The starting design is a 68-residue minibinder that lays two helices against a DUF6538 domain-containing protein from Morganellaceae.

Target sequence: MYHMTTIKLPHYLYQRGSIWWFRKAIPSTTSRKDIRLSLKTSHLSTARSLALLLNNHYNRLINSHTGTHTMTENQLNFFQFQLRKLIKLWW

Starting binder: DKSEEMFILKMKIYFEYLAKAMKRIREEVRAAGFDPDSEASKIYILKKVNKEGEKIAKILKKIFKKLQ

Modelled complex:
């Protein structure tokens, strides 16, 4: 079932050439920011685990705030910075 | 304002503790005799770090609720 594994990929995970990338569109108070980050690996299992971790950070931080939270541009920029730092630290 | 800076502080603390957890888990893998840079170890470490992130978020939710 060669193609069935690729059909189960989460929406935030995609491949550019041989390298897996994380993609997530996050609304801010003024706009919508499309975050795209290289996961720096061609290995699906590693990419899936790392992408899941990155996606969970968003959900955890939003859910840990009082009520529904929409990030400001500054907060979103800081979040993106933290995700990039985490990927760099991982490698 | 204060509300904006409070959420940034929460994020800063979350990612700082997550980074510390990642470092600790890598050391545990090495101490157990495995190469933490192998693909199997990397997947294990990511899964453990993900569980730690859930714990950190729960603690931060309680702390920041009390600060309000």
């Amino acid at each position: 079932m060669y193609h069935m594994t690729t059909i189960k990929l989460p929406h935030y995970l995609y491949q550019r050439g041989s390298i897996w990338w994380f993609r997530k569109a996050i609304p801010s108070t003024t706009s919508r920011k499309d975050i795209r980050l290289s996961l720096k690996t061609s290995h699906l299992s590693t990419a899936r685990s790392l992408a899941l971790l990155l996606n969970n950070h968003y959900n955890r931080l939003i859910n840990s705030h009082t009520g529904t939270h929409t990030m400001t541009e500054n907060q979103l920029n800081f979040f993106q910075f933290q995700l990039r730092k985490l990927i760099k630290l991982w490698w | 304002d204060k509300s904006e800076e409070m959420f940034i502080l929460k994020m800063k603390i979350y990612f700082e503790y997550l980074a510390k957890a990642m470092k600790r888990i890598r050391e545990e893998v090495r101490a157990a005799g495995f190469d933490p840079d192998s693909e199997a170890s990397k997947i294990y470490i990511l899964k453990k770090v993900n569980k730690e992130g859930e714990k950190i978020a729960k603690i931060l939710k309680k702390i920041f609720k009390k600060l309000q």

On binder helix 1, F7, I8, M11 and F15 cover a largely nonpolar target surface around L61, F78 and F79. Binder E4 hydrogen-bonds to target T72 and N74, and binder Y14 to target H57 and R60. On helix 2, binder L46 rests against target L50 and W90, while binder N50 hydrogen-bonds to target N56 and R60.

All structures and outcomes here come from computation and have not been checked by experiment. Each variant edits the binder and is compared with the template, the best design so far.

## Variant 1

Q: Do K12I and E54A leave binding unchanged?

A: Yes, predicted binding is about the same. On helix 1, isoleucine leans on target F78 as lysine did. On helix 2, position 54 only grazes target R60 either way. Neither original charge seems essential, and the template stays.

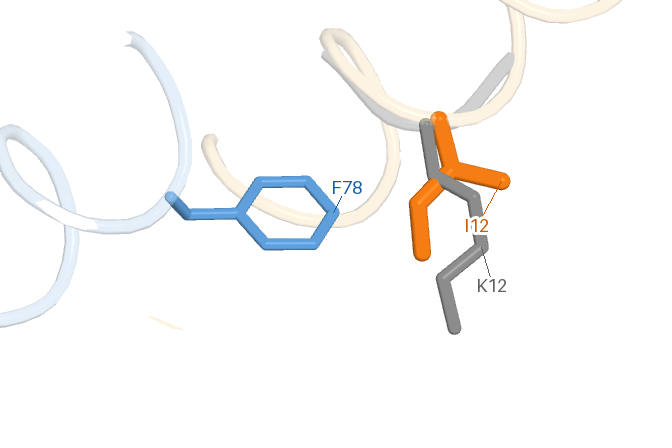
Binder K12I beside target F78, with the old side chain gray, the new one orange and target residues blue. Here and below, any dashes link polar atoms that lie close in one sampled model; the text counts only contacts that most of the models share.

## Variant 2

Q: After E4D and N50S, does binding go down?

A: Yes, it is predicted to fall. Aspartate keeps the hydrogen bonds to target T72 and N74. Serine still bonds to target R60 but no longer reaches L53 or N56, and binder Y14 loses its bond to R60. Serine may be too short here, although either edit could contribute.

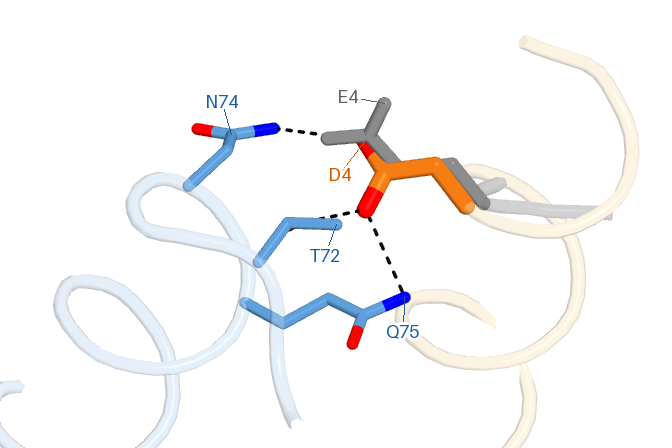
Binder E4D with target T72, N74 and Q75.

## Variant 3

Q: What do M11N, L18I and A19S do to affinity?

A: They leave predicted affinity roughly alone. Asparagine retains methionine's contacts with target L61 and F78 but gives up Q75 and F79. Isoleucine, like leucine, meets target H57 and L86, and position 19 stays peripheral. The contacts do not explain why the thinner nonpolar coverage is tolerated. The template stays.

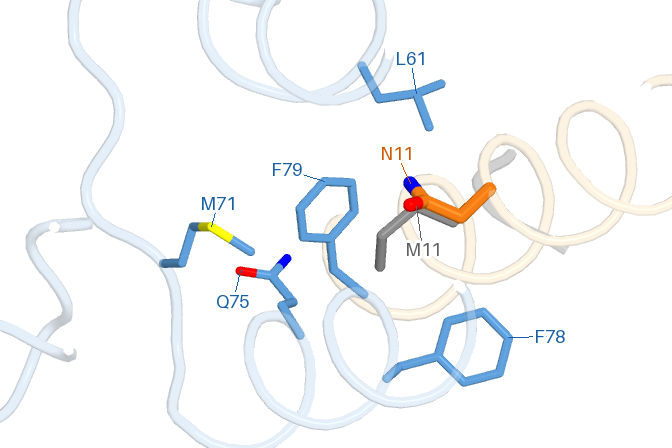
Binder M11N with target L61, M71, Q75, F78 and F79.

## Variant 4

Q: Were the binder to carry E4N and V49F, how would it fare?

A: It is predicted to bind worse than the template. Asparagine drops the bonds to target T72 and N74. Phenylalanine keeps valine's contact with target L53 and adds L86, while binder L18 loses target H57 and L86. The ring may crowd its neighbor, but the edits cannot be separated.

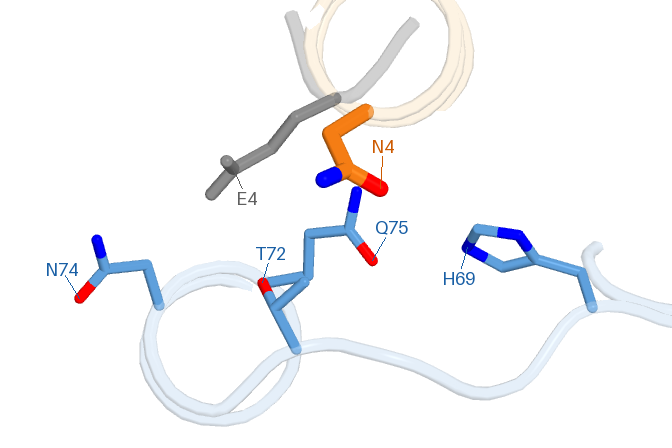
Binder E4N with target H69, T72, N74 and Q75.

## Variant 5

Q: Is there any binding penalty from M11R, K12V and F15I?

A: Yes, a penalty is predicted. Arginine leaves target Q75, F78 and F79, and valine hardly reaches F78. Isoleucine gives up target L61, F79 and L83, shifting toward K85 and L86. Together they uncover much of the nonpolar surface, a plausible cause of the loss.

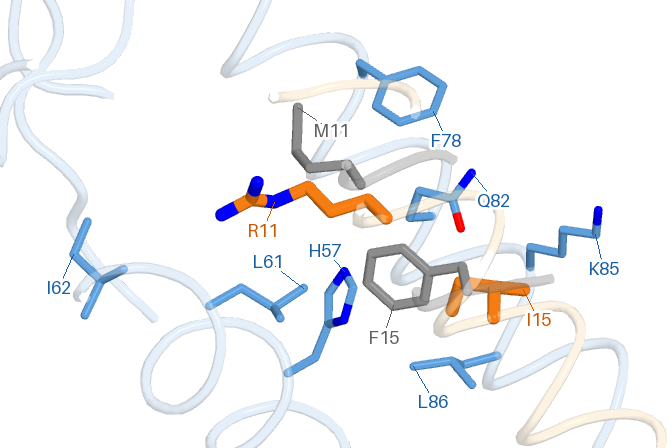
Binder F15I and M11R with target H57, L61, F78, Q82 and nearby residues.

## Variant 6

Q: True or false: with K42I and G53D, the binder holds less tightly than the template.

A: True, predicted binding is far weaker. At position 42, isoleucine keeps target W90 but trades W91 for T46. Aspartate gains a salt bridge to target R60, which glycine only skirted, yet binder Y14 loses its bond to target H57. An attractive charge pair evidently need not outweigh disruption nearby.

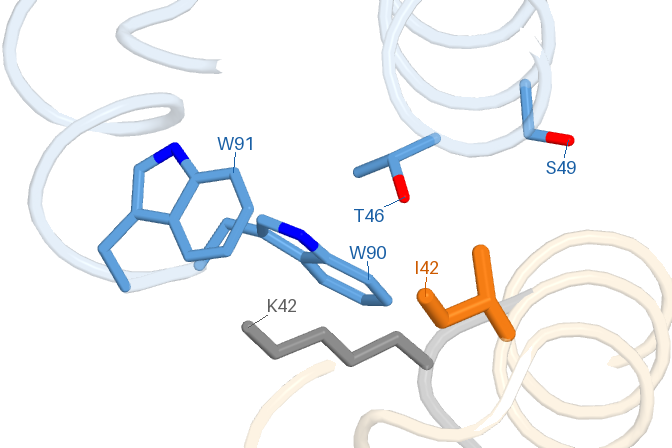
Binder K42I with target T46, S49, W90 and W91.

## Variant 7

Q: Do L18V and V49L leave binding unchanged?

A: No, predicted binding goes up. The smaller valine on helix 1 keeps target H57 and releases L86, while the larger leucine on helix 2 keeps target L53. No new contact explains the gain, though exchanging bulk between the helices may improve the fit. Both edits enter the template.

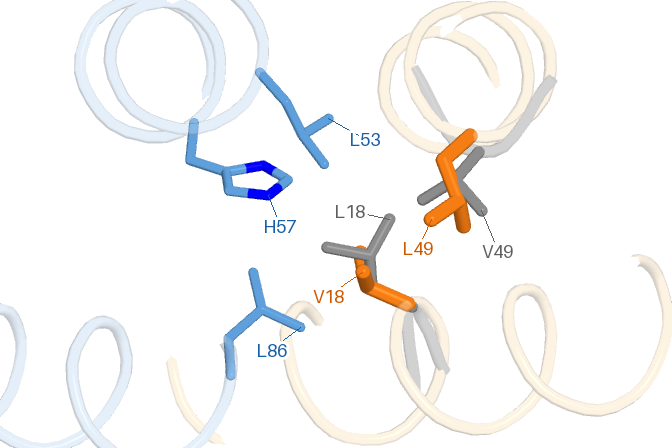
Binder L18V and V49L with target L53, H57 and L86.

## Variant 8

Q: Does binding drop after E4Q, K10M and F15Y?

A: Yes, a large drop is predicted. Glutamine loses the bonds to target T72 and N74, and methionine replaces lysine's bonds to target S64 with nonpolar contact. Tyrosine abandons target H57, L61, F79 and L83, lying against Q82, K85 and L86. Its hydroxyl may suit the greasy pocket poorly, though the other edits confound that reading.

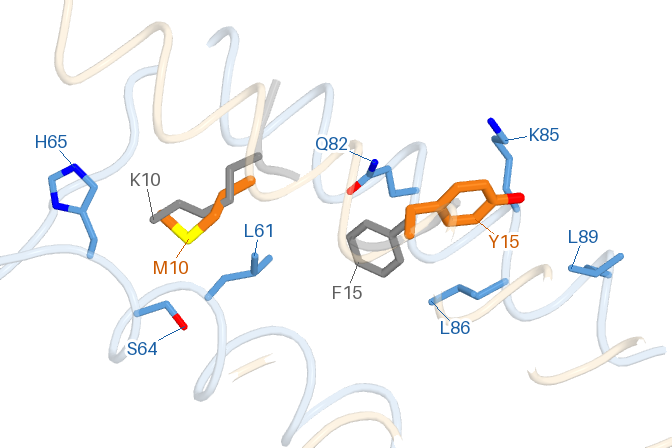
Binder F15Y and K10M with target L61, S64, H65, Q82, K85, L86 and L89.

## Variant 9

Q: What happens to affinity with F15Y and L49F?

A: Predicted affinity falls sharply. Tyrosine again leaves the pocket around target L61 and F79, and binder Y14 loses its bonds to target H57 and R60. Phenylalanine at 49 keeps target L53 and adds W90, but the extra contact does not rescue the pair.

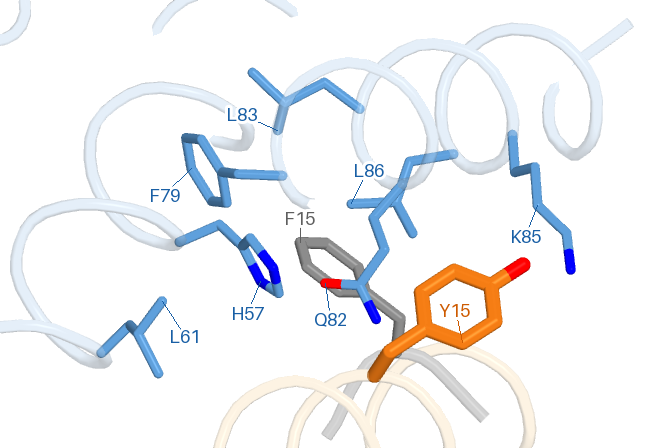
Binder F15Y with target H57, L61, F79, L83 and nearby residues.

## Variant 10

Q: How would a binder carrying E4N and K61I compare with the template?

A: It is predicted to be about on par. Asparagine bonds to target T72 and Q75 but not N74, and isoleucine on helix 2 touches target S64 as lysine did. Position 4 apparently can manage without a charge, which shifts suspicion in variant 4 toward V49F. The template stays.

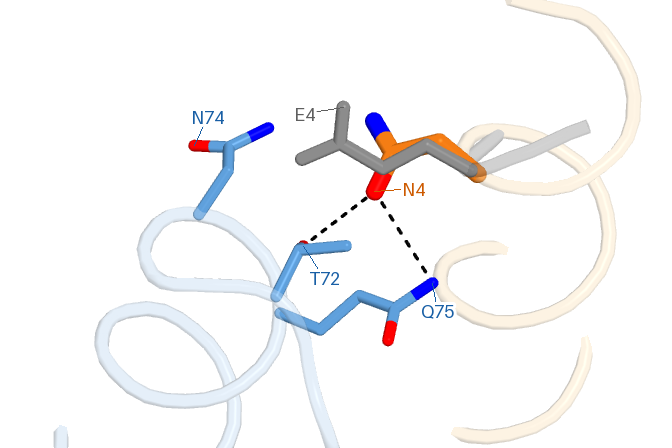
Binder E4N with target T72, N74 and Q75.

## Variant 11

Q: Do M22G, N50D and E54G carry any binding penalty?

A: None; the prediction is a gain. Aspartate preserves asparagine's contact with target L53 and bond to N56, and adds a salt bridge to R60. Glycine at 22 surrenders target L89 and W90, while position 54 remains marginal. The salt bridge is a plausible explanation, but it is not tested alone. All three edits join the template.

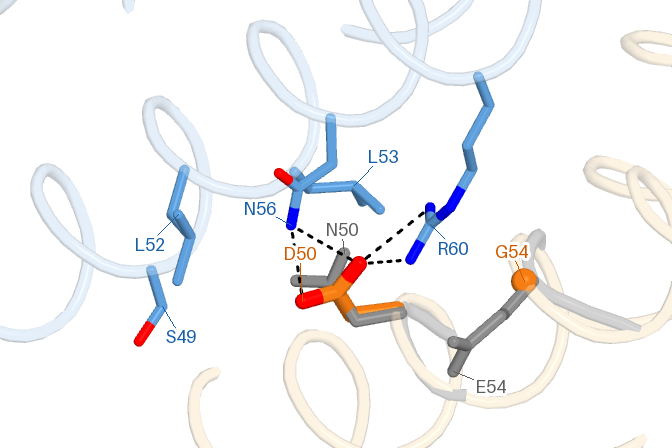
Binder N50D and E54G with target S49, L52, L53, N56 and R60.

## Variant 12

Q: True or false: F15Y with V18Q binds less tightly than the template.

A: True, according to the prediction. Tyrosine once more moves away from target L61 and F79. The polar glutamine loses valine's contact with target H57 and only brushes L53, L86 and W90. Binder I45 and L46 also lose target W90, suggesting that the disturbance spreads to helix 2.

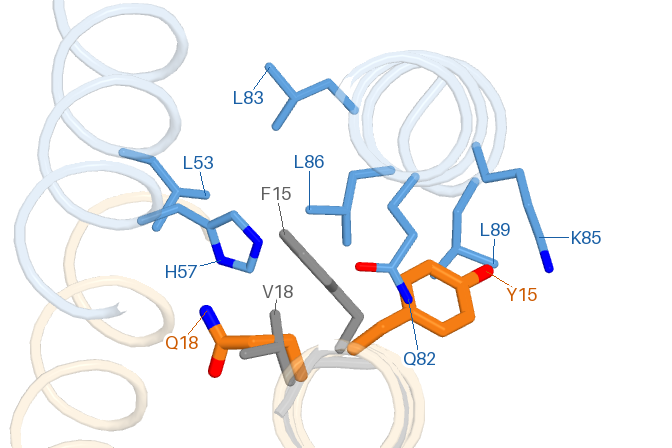
Binder F15Y and V18Q with target L53, H57, Q82, L83, K85, L86 and L89.

## Variant 13

Q: Is binding unchanged by K12F and I43H?

A: No, predicted binding goes down. Phenylalanine contacts target F78 just as lysine did. Histidine on helix 2 trades isoleucine's fit against target S45 and T46 for a hydrogen bond to S49. That may be a poor exchange, since the bond competes with water, but K12F could also contribute.

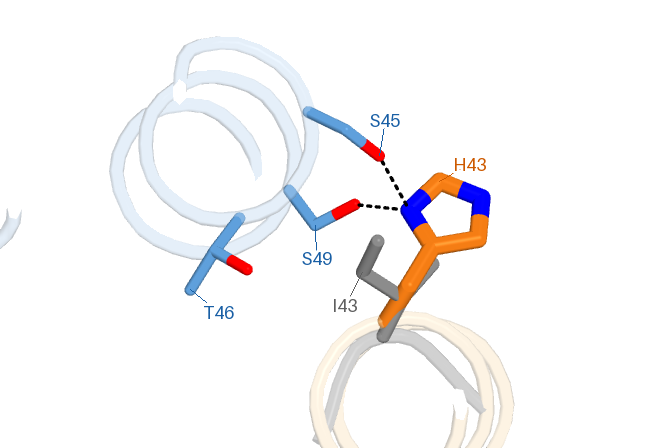
Binder I43H with target S45, T46 and S49.

## Variant 14

Q: After F7Y and Y14G, is binding lower?

A: Yes, it is predicted to be far lower. Tyrosine at 7 keeps most of phenylalanine's partners, exchanging target H69 for H65. Glycine at 14 removes the ring that covered target H57, R60 and L61, along with the bond to H57. That gap, and glycine's poor helix propensity, are the likelier causes.

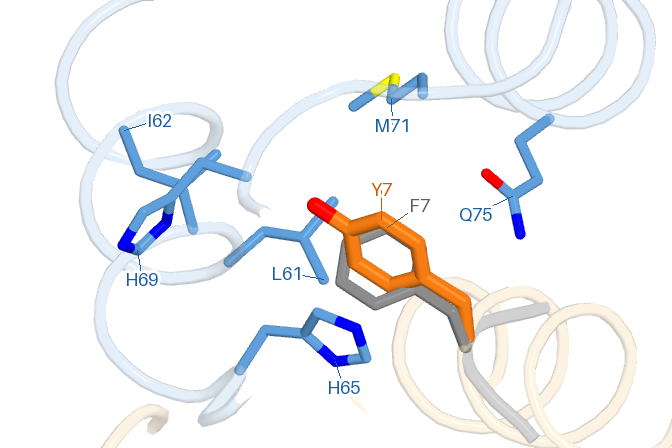
Binder F7Y with target L61, I62, H65, H69, M71 and Q75.

## Variant 15

Q: What do K10E and F15Y do to affinity?

A: They greatly reduce predicted affinity. Glutamate touches target L61 but cannot donate lysine's hydrogen bond to its backbone. Tyrosine this time keeps target H57 and L83, even bonding to H57, yet still loses L61 and F79. That loss recurs with every F15Y variant, suggesting those contacts matter.

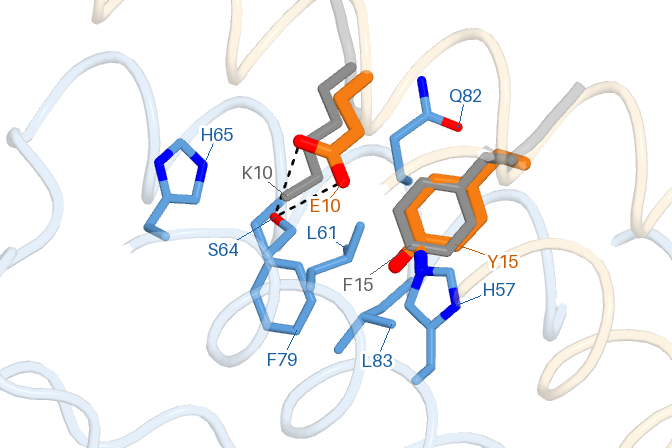
Binder F15Y and K10E with target H57, L61, S64, H65, F79, Q82 and L83.

## Variant 16

Q: With E4Q, K12I and L46I, how would the binder fare?

A: It is predicted to match the template, roughly. Glutamine touches target T72 without glutamate's bonds to T72 and N74, and position 12 still meets target F78. Isoleucine at 46 keeps target S49 and L50, trading W90 for L53 and W91, so comparable nonpolar coverage may suffice. The template stays.

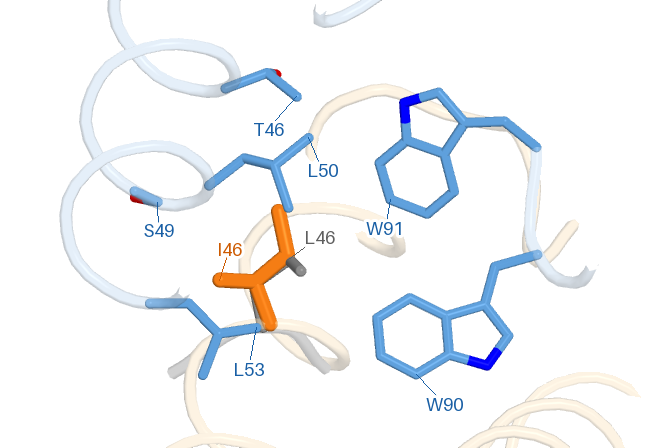
Binder L46I with target T46, S49, L50, L53, W90 and W91.

## Variant 17

Q: Is there a binding cost to E4T and Y14T?

A: Yes, a cost is predicted. Threonine at 4 loses target T72 and N74 and scarcely reaches Q75. Threonine at 14 touches target H57 but loses the hydrogen bond, along with R60 and L61. Since position 4 has shed bonds before at no evident cost, the missing ring seems more important.

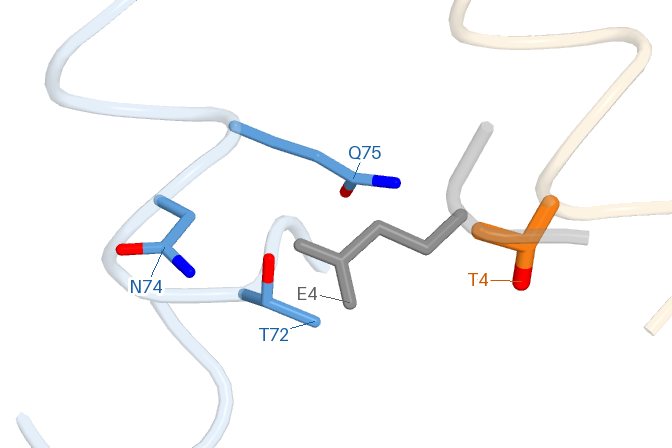
Binder E4T with target T72, N74 and Q75.

## Variant 18

Q: True or false: E39Q, D50S and G53Y together weaken binding.

A: True, and the predicted loss is large. Glutamine preserves the contacts with target H43 and T46. Serine forfeits the bond to target N56 and the salt bridge to R60. Tyrosine at 53 presses against target N56, H57 and R60, while binder Y14 loses R60. Lost charge pairing and crowding could both be responsible.

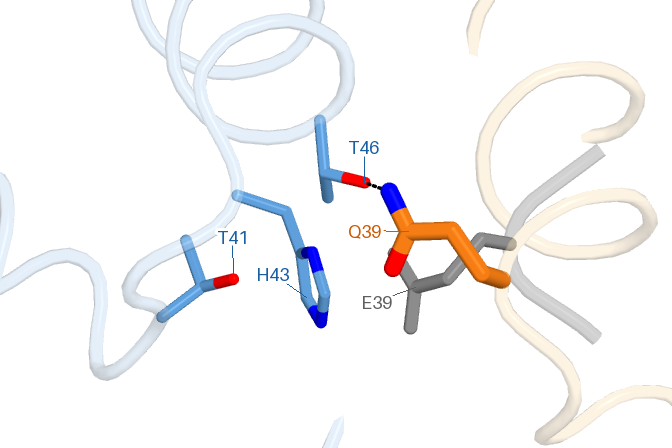
Binder E39Q with target T41, H43 and T46.

## Variant 19

Q: Do G53A and I59K leave binding unchanged?

A: Yes, predicted binding stays about level. Alanine only skims target H57 and R60, and position 59 has no lasting target contact before or after. A methyl group seems to fit at 53, where larger side chains accompanied large losses. The template stays.

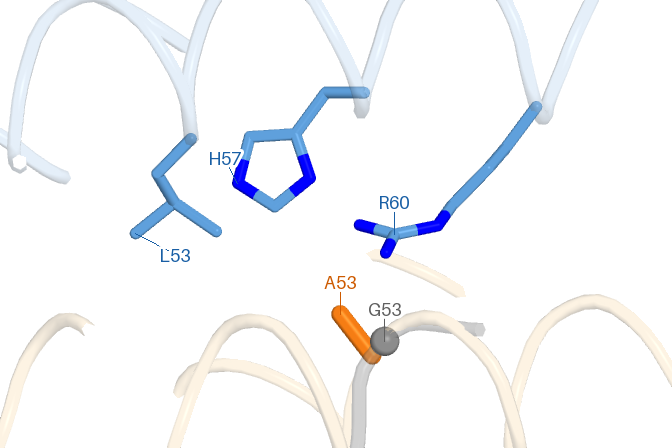
Binder G53A with target L53, H57 and R60.

## What the target wants

The best design is variant 11, carrying L18V, M22G, V49L, N50D and E54G. It is predicted to bind far better than the start, with a confidently modelled interface.

Final binder: DKSEEMFILKMKIYFEYVAKAGKRIREEVRAAGFDPDSEASKIYILKKLDKEGGKIAKILKKIFKKLQ

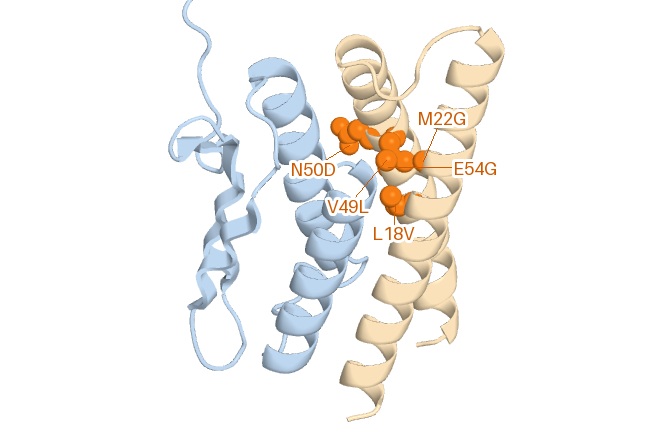
The final complex, with the target pale blue, the binder pale orange and side chains that differ from the start as orange spheres.

On binder helix 1, the predictions favor phenylalanine at 15, reaching target L61 and F79, and tyrosine at 14, spanning target H57, R60 and L61. Binder F7, I8 and M11 extend this nonpolar face, although a variant with asparagine at 11 holds level.

On binder helix 2, they favor aspartate at 50 beside target N56 and R60, and glycine or alanine at 53. Aliphatic side chains suit binder positions 43 and 46, and leucine at 49, against target L53, pairs well with valine at 18. Binder positions 4, 12, 54, 59 and 61 tolerate some change.

The predictions disfavor tyrosine or isoleucine at binder position 15, small residues at 14, phenylalanine at 49, serine at 50, and aspartate or tyrosine at 53. Each was tested only alongside other edits, so the repeated patterns deserve the most weight.